User: A site on the CxxC motif-containing protein from Clostridium mixes exposed strand backbone, which needs hydrogen-bond partners, with greasy side chains and positive charges. How does a 65-residue minibinder deal with all of these?

Target: MIDKLICTVCPTACKISITENKEGNYQVAGNRCEKGKNYAIQEIENPVRIFTTTINIKGGNIKRLPVRSKEPVSKSIVTDLVKPVKEIEINAPVKKGDIIIENILGLGIDIVASRSVNIDDNY

Starting binder: MSEKIKKLVKKIPEEYGAEVEVYPEEKFIEIRLSRAIIVIIFYEGVDDEEVEEALEEALRHYKLL

Structure prediction before any mutation:
């Protein structure tokens, strides 16, 4: 049960409270509009998350590149993304925002670099 | 999960105004921010320093933007 949620639908960023009653229905409070209510219910029924992890990078000034999903992914599949990411090794340099994995698992979502990594000048 | 990562997870709520949940069996950390919910996956063979870097970079991205 999620007690509190910040609405991302409008600039007001309403602080929404959600409780489940005895019948299994949701009680939503704190929203200023109907869109906030629908957003809150969707977050309970199909929560999404930004996936982030690290991958191996060669020739860079750091050994691991932070990456993230460009769009939110379903929470239920987040752990399924580990296998394709674990198998990737790339070469420096990379720039922040570069696509590392296009269309991961056929979901229509790209995995992108969270930071730039330069070639290691001290080798 | 190492003690260094446990200490890092405890300081995130204070430094970033975030809620943190750790799932050791599934090997991930869930962080709730005002504008995003971030799941950070760590798996065997990843050093504590690498996990710390991933956490800080993700938090910096969403905190500063």
């Amino acid at each position: 049960m999620i007690d509190k949620l910040i609405c991302t639908v409008c600039p007001t960023a309403c602080k929404i409270s959600i409780t489940e009653n005895k019948e299994g229905n949701y009680q939503v409070a704190g929203n200023r509009c109907e869109k906030g209510k629908n957003y809150a219910i969707q977050e309970i029924e199909n929560p999404v998350r930004i996936f982030t992890t690290t991958i191996n990078i060669k020739g860079g000034n750091i050994k691991r590149l932070p990456v993230r999903s460009k769009e939110p992914v379903s929470k239920s599949i987040v752990t399924d993304l580990v296998k394709p990411v674990k198998e990737i090794e790339i070469n420096a340099p990379v720039k922040k925002g570069d696509i590392i994995i296009e269309n991961i698992l056929g979901l229509g979502i790209d995995i992108v670099a969270s930071r730039s990594v330069n070639i290691d000048d001290n080798y | 999960m190492s003690e260094k990562i446990k200490k890092l997870v405890k300081k995130i709520p204070e430094e970033y105004g975030a809620e943190v949940e750790v799932y050791p069996e599934e090997k991930f950390i869930e962080i709730r921010l005002s504008r995003a919910i971030i799941v950070i996956i760590f798996y065997e063979g990843v050093d504590d320093e690498e996990v710390e870097e991933a956490l800080e970079e993700a938090l910096r991205h969403y905190k500063l933007l």

Advisor: The structures and binding outcomes here are all computed, with no measurements behind them. In the starting model, the binder's third strand and the loop before it pair with the backbone of target I50 and T52. Its second strand and second helix add packing and salt bridges. Each trial is compared with the reference, the best design so far.

User: Binder I29, in the second strand, has no steady target contact. Is I29L a favourable mutation?

Advisor: It is predicted to be neutral, so the reference stays. Leucine makes no steady contact either, and probably fills much the same space.

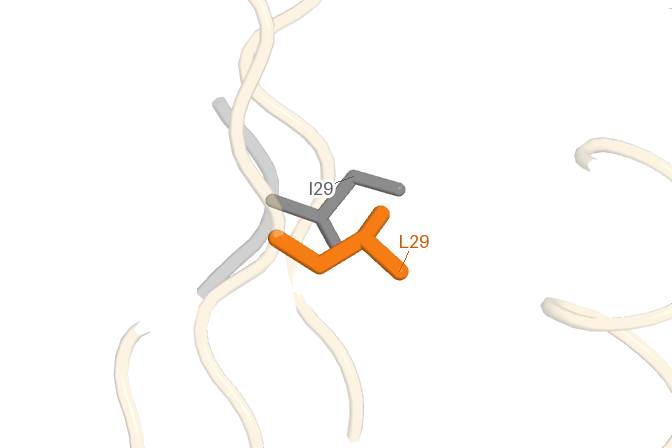
Binder I29L, with the old side chain gray and the new one orange; target residues, blue in these close-ups, are too distant to appear here. In every panel, a dashed line is a polar contact in that particular model; the description keeps to bonds found in a majority of the models.

User: Binder I40 in the third strand rests on target T52, loop residue V46 grazes target T54 and R64, and E57 in the second helix meets target P66 and R115. With I40V, V46M and E57F, would binding get stronger?

Advisor: Yes, it is predicted to strengthen, and this becomes the reference. M46 packs against target T54, and F57 against target S114. The pose shifts and the strand pairing slides by one residue: V40 now hydrogen-bonds to the backbone of target I50 and T52 and touches R49, binder I38 takes over from I37, and binder F42 reaches target F51. No single mutation can take the credit.

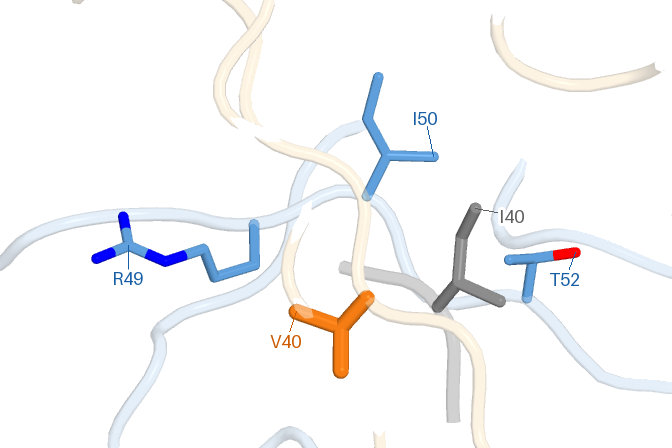
Binder I40V with target R49, I50 and T52.

User: Binder F42, in the third strand, lies against target F51, V78, T79 and V82. The backbone of loop residue E44 bonds to target K86, and helix residue E50 forms a salt bridge with target R64. Are F42S, E44D and E50Q bad news?

Advisor: Yes, predicted binding suffers badly, and they are dropped. No reliable pose emerges. Losing both a large hydrophobic ring and a charge pair could explain it, but their effects cannot be separated.

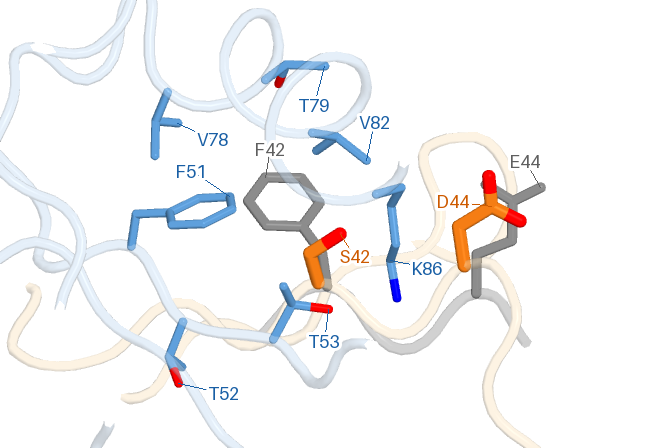
Binder F42S and E44D laid onto the earlier pose, near target F51, V78, T79, V82 and K86.

User: Binder loop residue R35 forms a salt bridge with target D3. Explain what R35D does.

Advisor: It severely impairs predicted binding, so arginine stays. The binder can no longer be placed with confidence. Reversing the charge probably turns attraction to target D3 into repulsion.

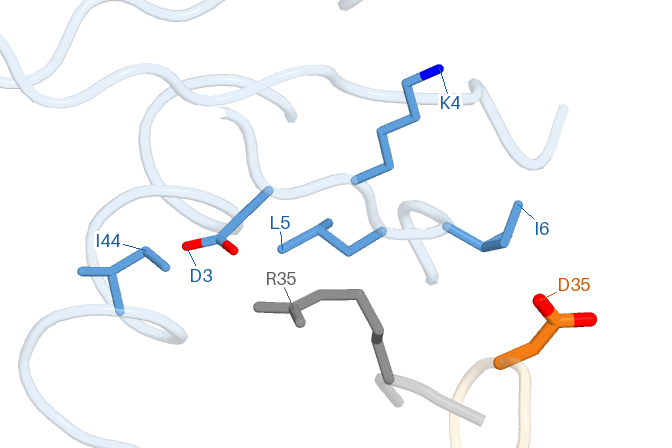
Binder R35D laid onto the earlier pose, near target D3, K4, L5, I6 and I44.

User: Besides that bridge from R35, binder V39 touches target I50, and V40 sits against target R49 while pairing with the target strand. Do R35N, V39T and V40Q leave binding better or worse?

Advisor: Far worse by prediction, and none is kept. There is no dependable pose. The loop loses a charge while the strand becomes more polar, which may make it costlier to bury.

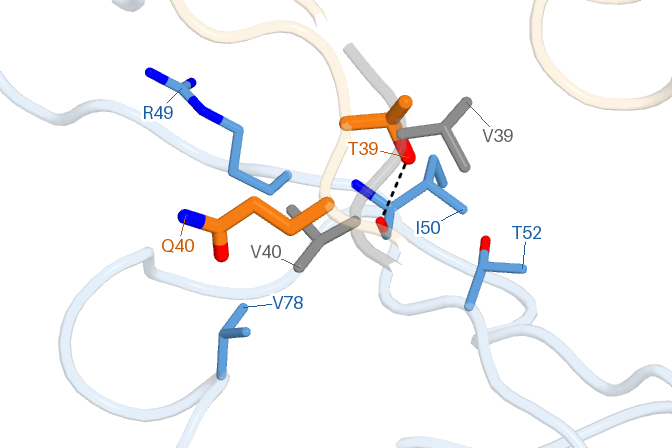
Binder V40Q and V39T with target R49, I50, T52 and V78.

User: Binder F57 leans on target S114. Is the reversion F57E favourable?

Advisor: It is computed to be neither favourable nor harmful, and F57 stays. Glutamate finds no steady partner, while binder H61 gains target R68 and binder Y62 leaves target I50. The ring seems unnecessary for the earlier gain.

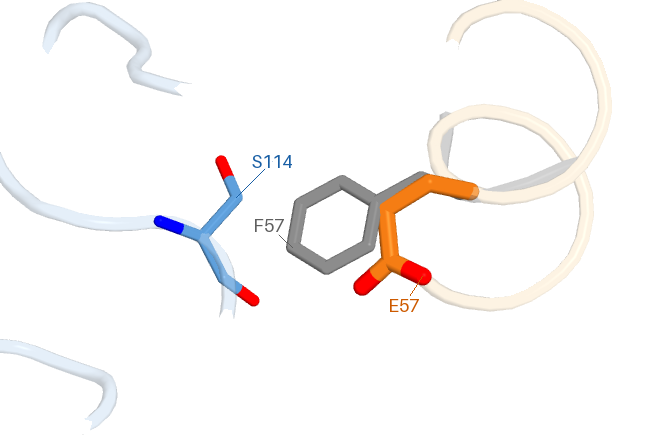
Binder F57E beside target S114, with the old binder laid onto the new pose.

User: Binder V40 contacts target R49 and pairs with target I50 and T52. Would V40I make binding stronger?

Advisor: No, it is predicted to weaken instead, so valine stays. Isoleucine keeps those contacts and adds target V78, but binder F42 loses target V78 and T79. The extra methyl group may nudge the ring away. This suggests that I40V contributes to the earlier gain.

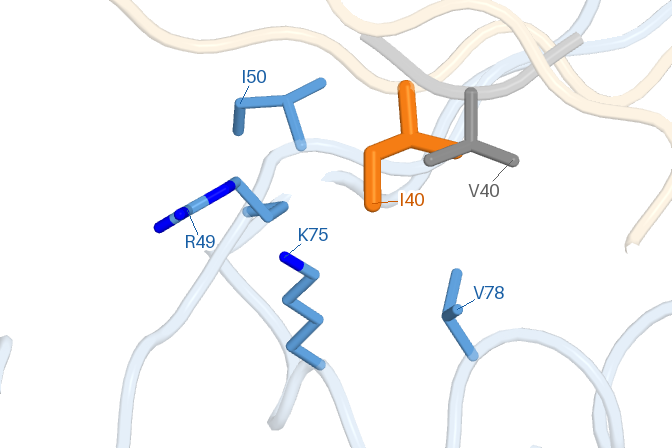
Binder V40I with target R49, I50, K75 and V78.

User: Binder V40 lies by target R49, F42 covers the patch around target F51, and E50 pairs with target R64. Do V40K, F42Y and E50S spell trouble?

Advisor: Yes, modelled binding falls sharply, and the reference is unchanged. With no trustworthy pose, the reasons are tentative: lysine brings positive charge toward target R49, tyrosine brings a hydroxyl to a greasy patch, and serine gives up the salt bridge.

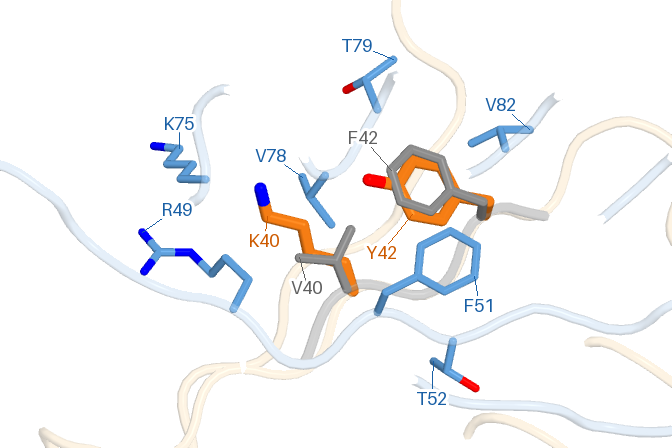
Binder F42Y and V40K laid onto the earlier pose, near target R49, F51, K75, V78 and V82.

User: Binder I38, in the loop before the third strand, touches target R49 and bonds to the backbone of target I50. What does I38P do?

Advisor: It enhances predicted binding and joins the reference. Proline keeps both interactions; it has no amide hydrogen, but its carbonyl can still accept a hydrogen bond. The pose shifts, bringing binder F28 onto target F51, V78 and T79. Binder F42 gives up the latter two, and E44 loses its bond to target K86. Proline may help by holding the loop in a suitable shape.

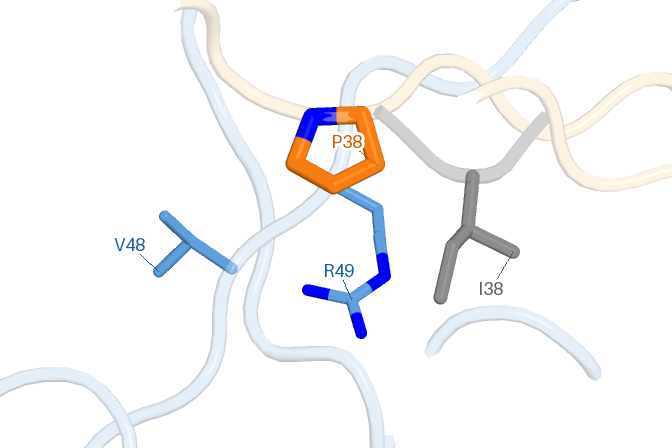
Binder I38P with target V48 and R49.

User: Binder V40 now nestles among target R49, F51 and V78. Tell me whether V40I is better or worse in this setting.

Advisor: Neither; predicted binding looks about equal, and valine remains. Isoleucine keeps the strand pairing but loses target F51. Binder F28 loses target F51 and T79, and E50 stops packing against target T54. The contacts do not explain why this is now tolerated, but the cost of a mutation evidently depends on its background.

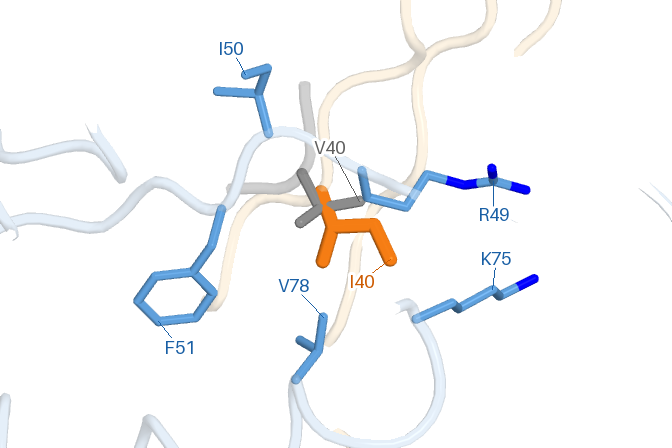
Binder V40I with target R49, I50, F51, K75 and V78.

User: Binder P38 rests on target R49 and bonds to target I50. Would you call P38G favourable?

Advisor: Neutral, according to the prediction, so proline stays. In a shifted pose, glycine bonds to the backbone of target V48 and I50. Binder F28 and I37 lose some packing, while salt bridges form from E30 to target K75 and from R35 to target D3. These changes may offset each other. Since flexible glycine does about as well, rigidity alone is an unlikely explanation for proline's benefit.

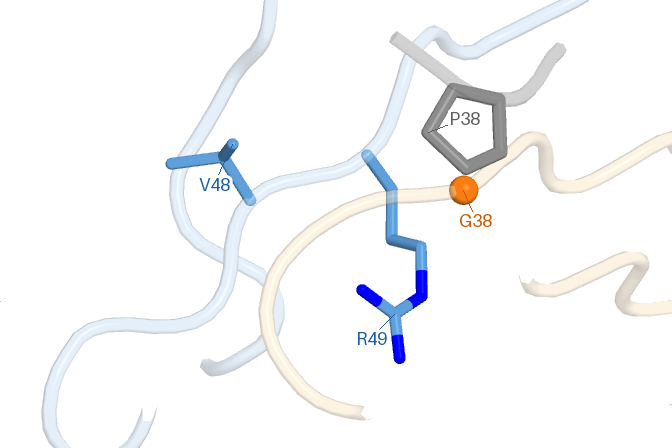
Binder P38G with target V48 and R49.

User: Binder F28, V40 and F42 all touch target F51, with the first two also on target V78 and the last on V82 and K86. If the binder carried F28K, V40S and F42K, would it bind more strongly?

Advisor: No, it is expected to bind much more weakly, and the set is discarded. No convincing pose is found. The mutations probably strip the hydrophobic cover from this patch while adding positive charge near target lysines.

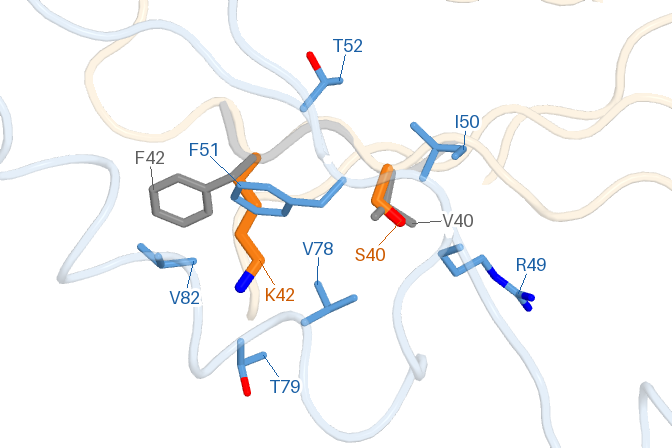
Binder F42K and V40S laid onto the earlier pose, near target R49, F51, V78, T79 and V82.

User: Binder E30, in the second strand, forms a salt bridge with target R49. Loop residue I37 touches target V48, R49 and P72, and F57 now meets target T52 and R68. Are E30I, I37S and F57E bad news?

Advisor: Yes, predicted binding suffers greatly, and the reference holds. I30 has no steady partner, S37 keeps only target P72, and E57 just brushes target S114 and R115. Binder F28 and V40 lose target F51, and binder R35 approaches the like charge of target K35. Losing the bridge and packing around target R49 is a plausible cause.

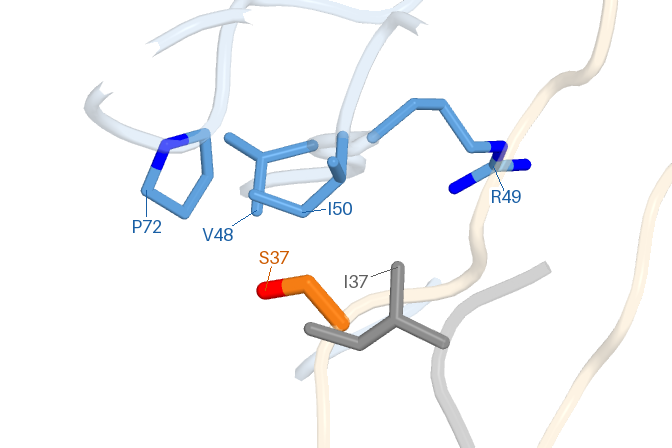
Binder I37S with target V48, R49, I50 and P72.

User: Explain what F57E does alone, taking that binder ring off target T52 and R68.

Advisor: It leaves computed binding essentially unchanged, and F57 is retained. Glutamate only skims target S114, with some contacts rearranged along the strand. This points to E30I, I37S or the combination as the source of the previous loss.

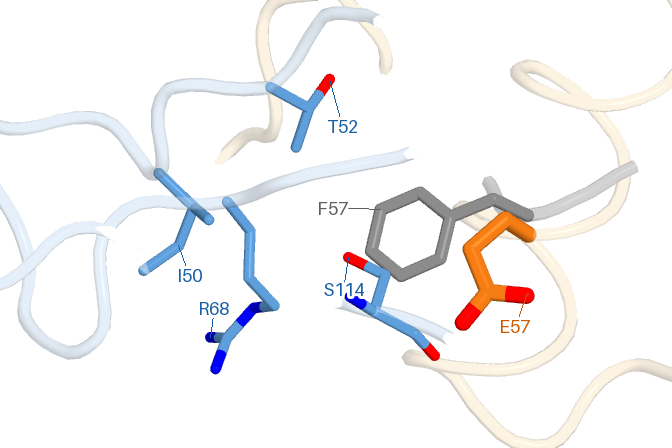
Binder F57E with target I50, T52, R68 and S114.

User: Binder R35 now lies against target T8 and V9 and hydrogen-bonds to their backbone. Does R35I leave binding better or worse?

Advisor: Much worse in the prediction, so R35 stays. The pose becomes uncertain. Isoleucine's side chain cannot donate hydrogen bonds, and its branching may disturb the loop. Since aspartate also fares badly, arginine's reach and polar tip may matter beyond any one salt bridge.

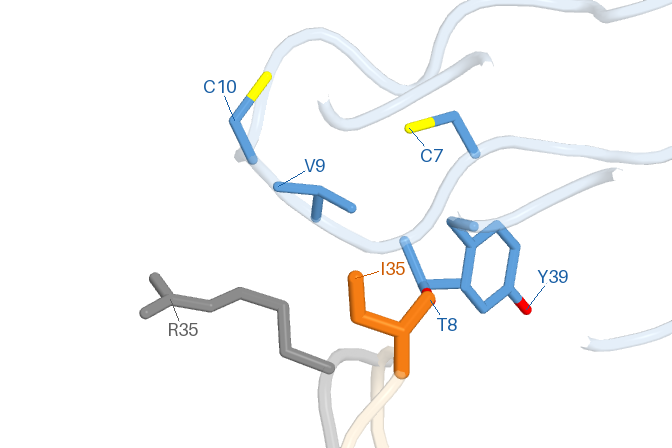
Binder R35I laid onto the earlier pose, near target C7, T8, V9, C10 and Y39.

User: Binder Y62, in the second helix, has no lasting target contact in this reference. Is Y62F favourable?

Advisor: Yes, it is predicted to be favourable, and it enters the reference. Phenylalanine has no lasting contact either, so direct contacts do not explain the gain. Removing the hydroxyl might improve the binder's own packing.

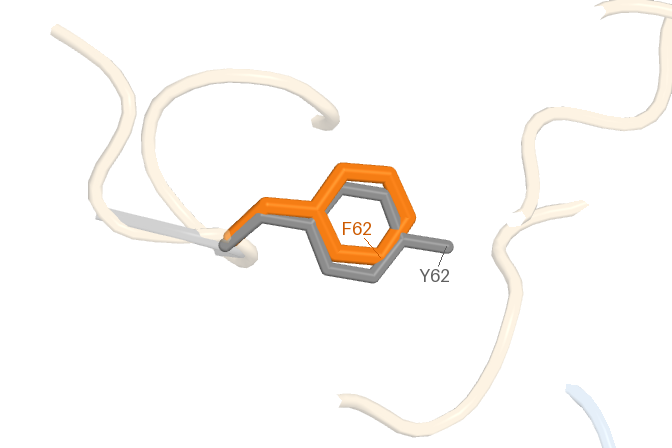
Binder Y62F, with the old binder laid onto the new pose and no target residue near enough to draw.

User: Binder V39, in the pairing strand, only grazes target I50 and T52. Would V39L strengthen binding?

Advisor: No, predicted binding weakens greatly, and valine is kept. Leucine does pack against both residues, but binder F57 loses its contact with target I50. The larger side chain may crowd the space between strand and helix, though the contacts hardly explain so large a drop.

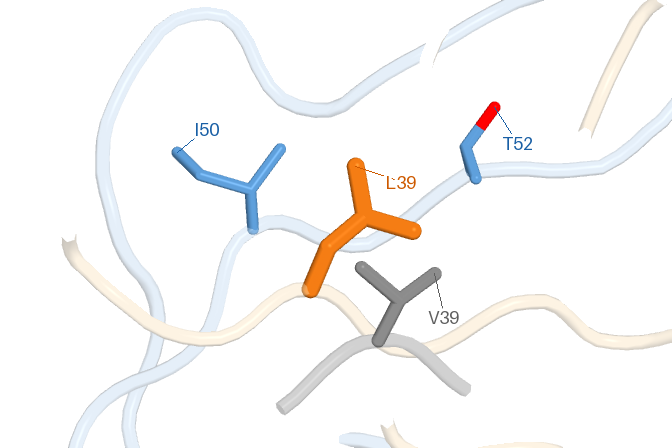
Binder V39L with target I50 and T52.

User: Binder K4, in the first helix, makes no steady contact with the target. Is K4R bad news?

Advisor: No, the prediction is neutral, and lysine stays. Arginine preserves the charge and likewise finds no steady partner, so the interface probably changes little.

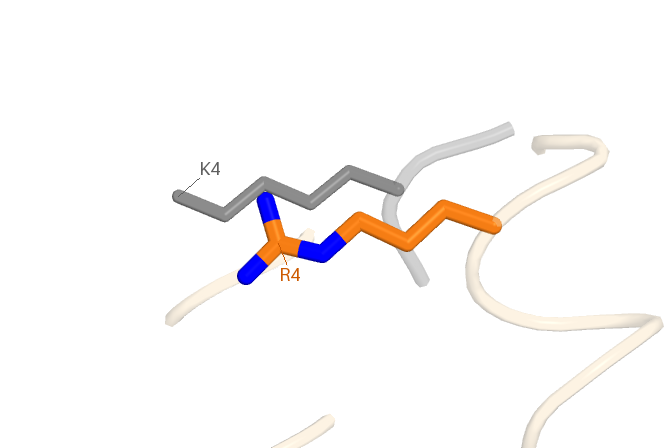
Binder K4R, with no target residue near enough to draw.

User: Which design comes out best overall?

Advisor: The one carrying I38P, I40V, V46M, E57F and Y62F. It is predicted to bind far better than the start, with a confidently modelled interface.

Final binder: MSEKIKKLVKKIPEEYGAEVEVYPEEKFIEIRLSRAIPVVIFYEGMDDEEVEEALEFALRHFKLL

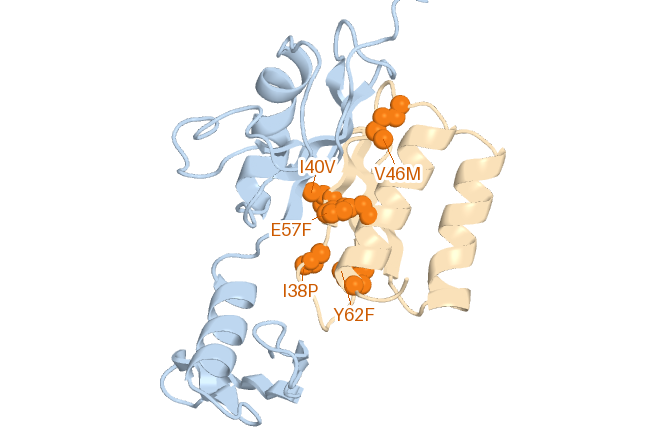
The final complex, with the target pale blue, the binder pale orange and side chains that differ from the start as orange spheres.

User: What does this target want from a binder?

Advisor: The predictions favour backbone pairing with target I50 and T52, supplied by binder positions 38, 40 and 42. They also favour hydrophobic cover for target F51, V78 and V82, here a compact V40 with the rings of F28 and F42. Proline or glycine suits binder position 38, and arginine is preferred at 35.

Around that core, binder E30 and E50 offer negative charge to target R49 and R64, while binder I37 provides a greasy contact with target V48 and P72. Support for those residues, and for the two rings, comes only from modelled contacts and combined mutations. Binder position 57 accepts phenylalanine or glutamate, and 62 does better with phenylalanine than tyrosine.

The predictions argue against putting polar or positive side chains on the hydrophobic patch, giving up binder R35, or adding bulk to the pairing strand, where isoleucine at 40 is neutral at best and leucine at 39 is very costly.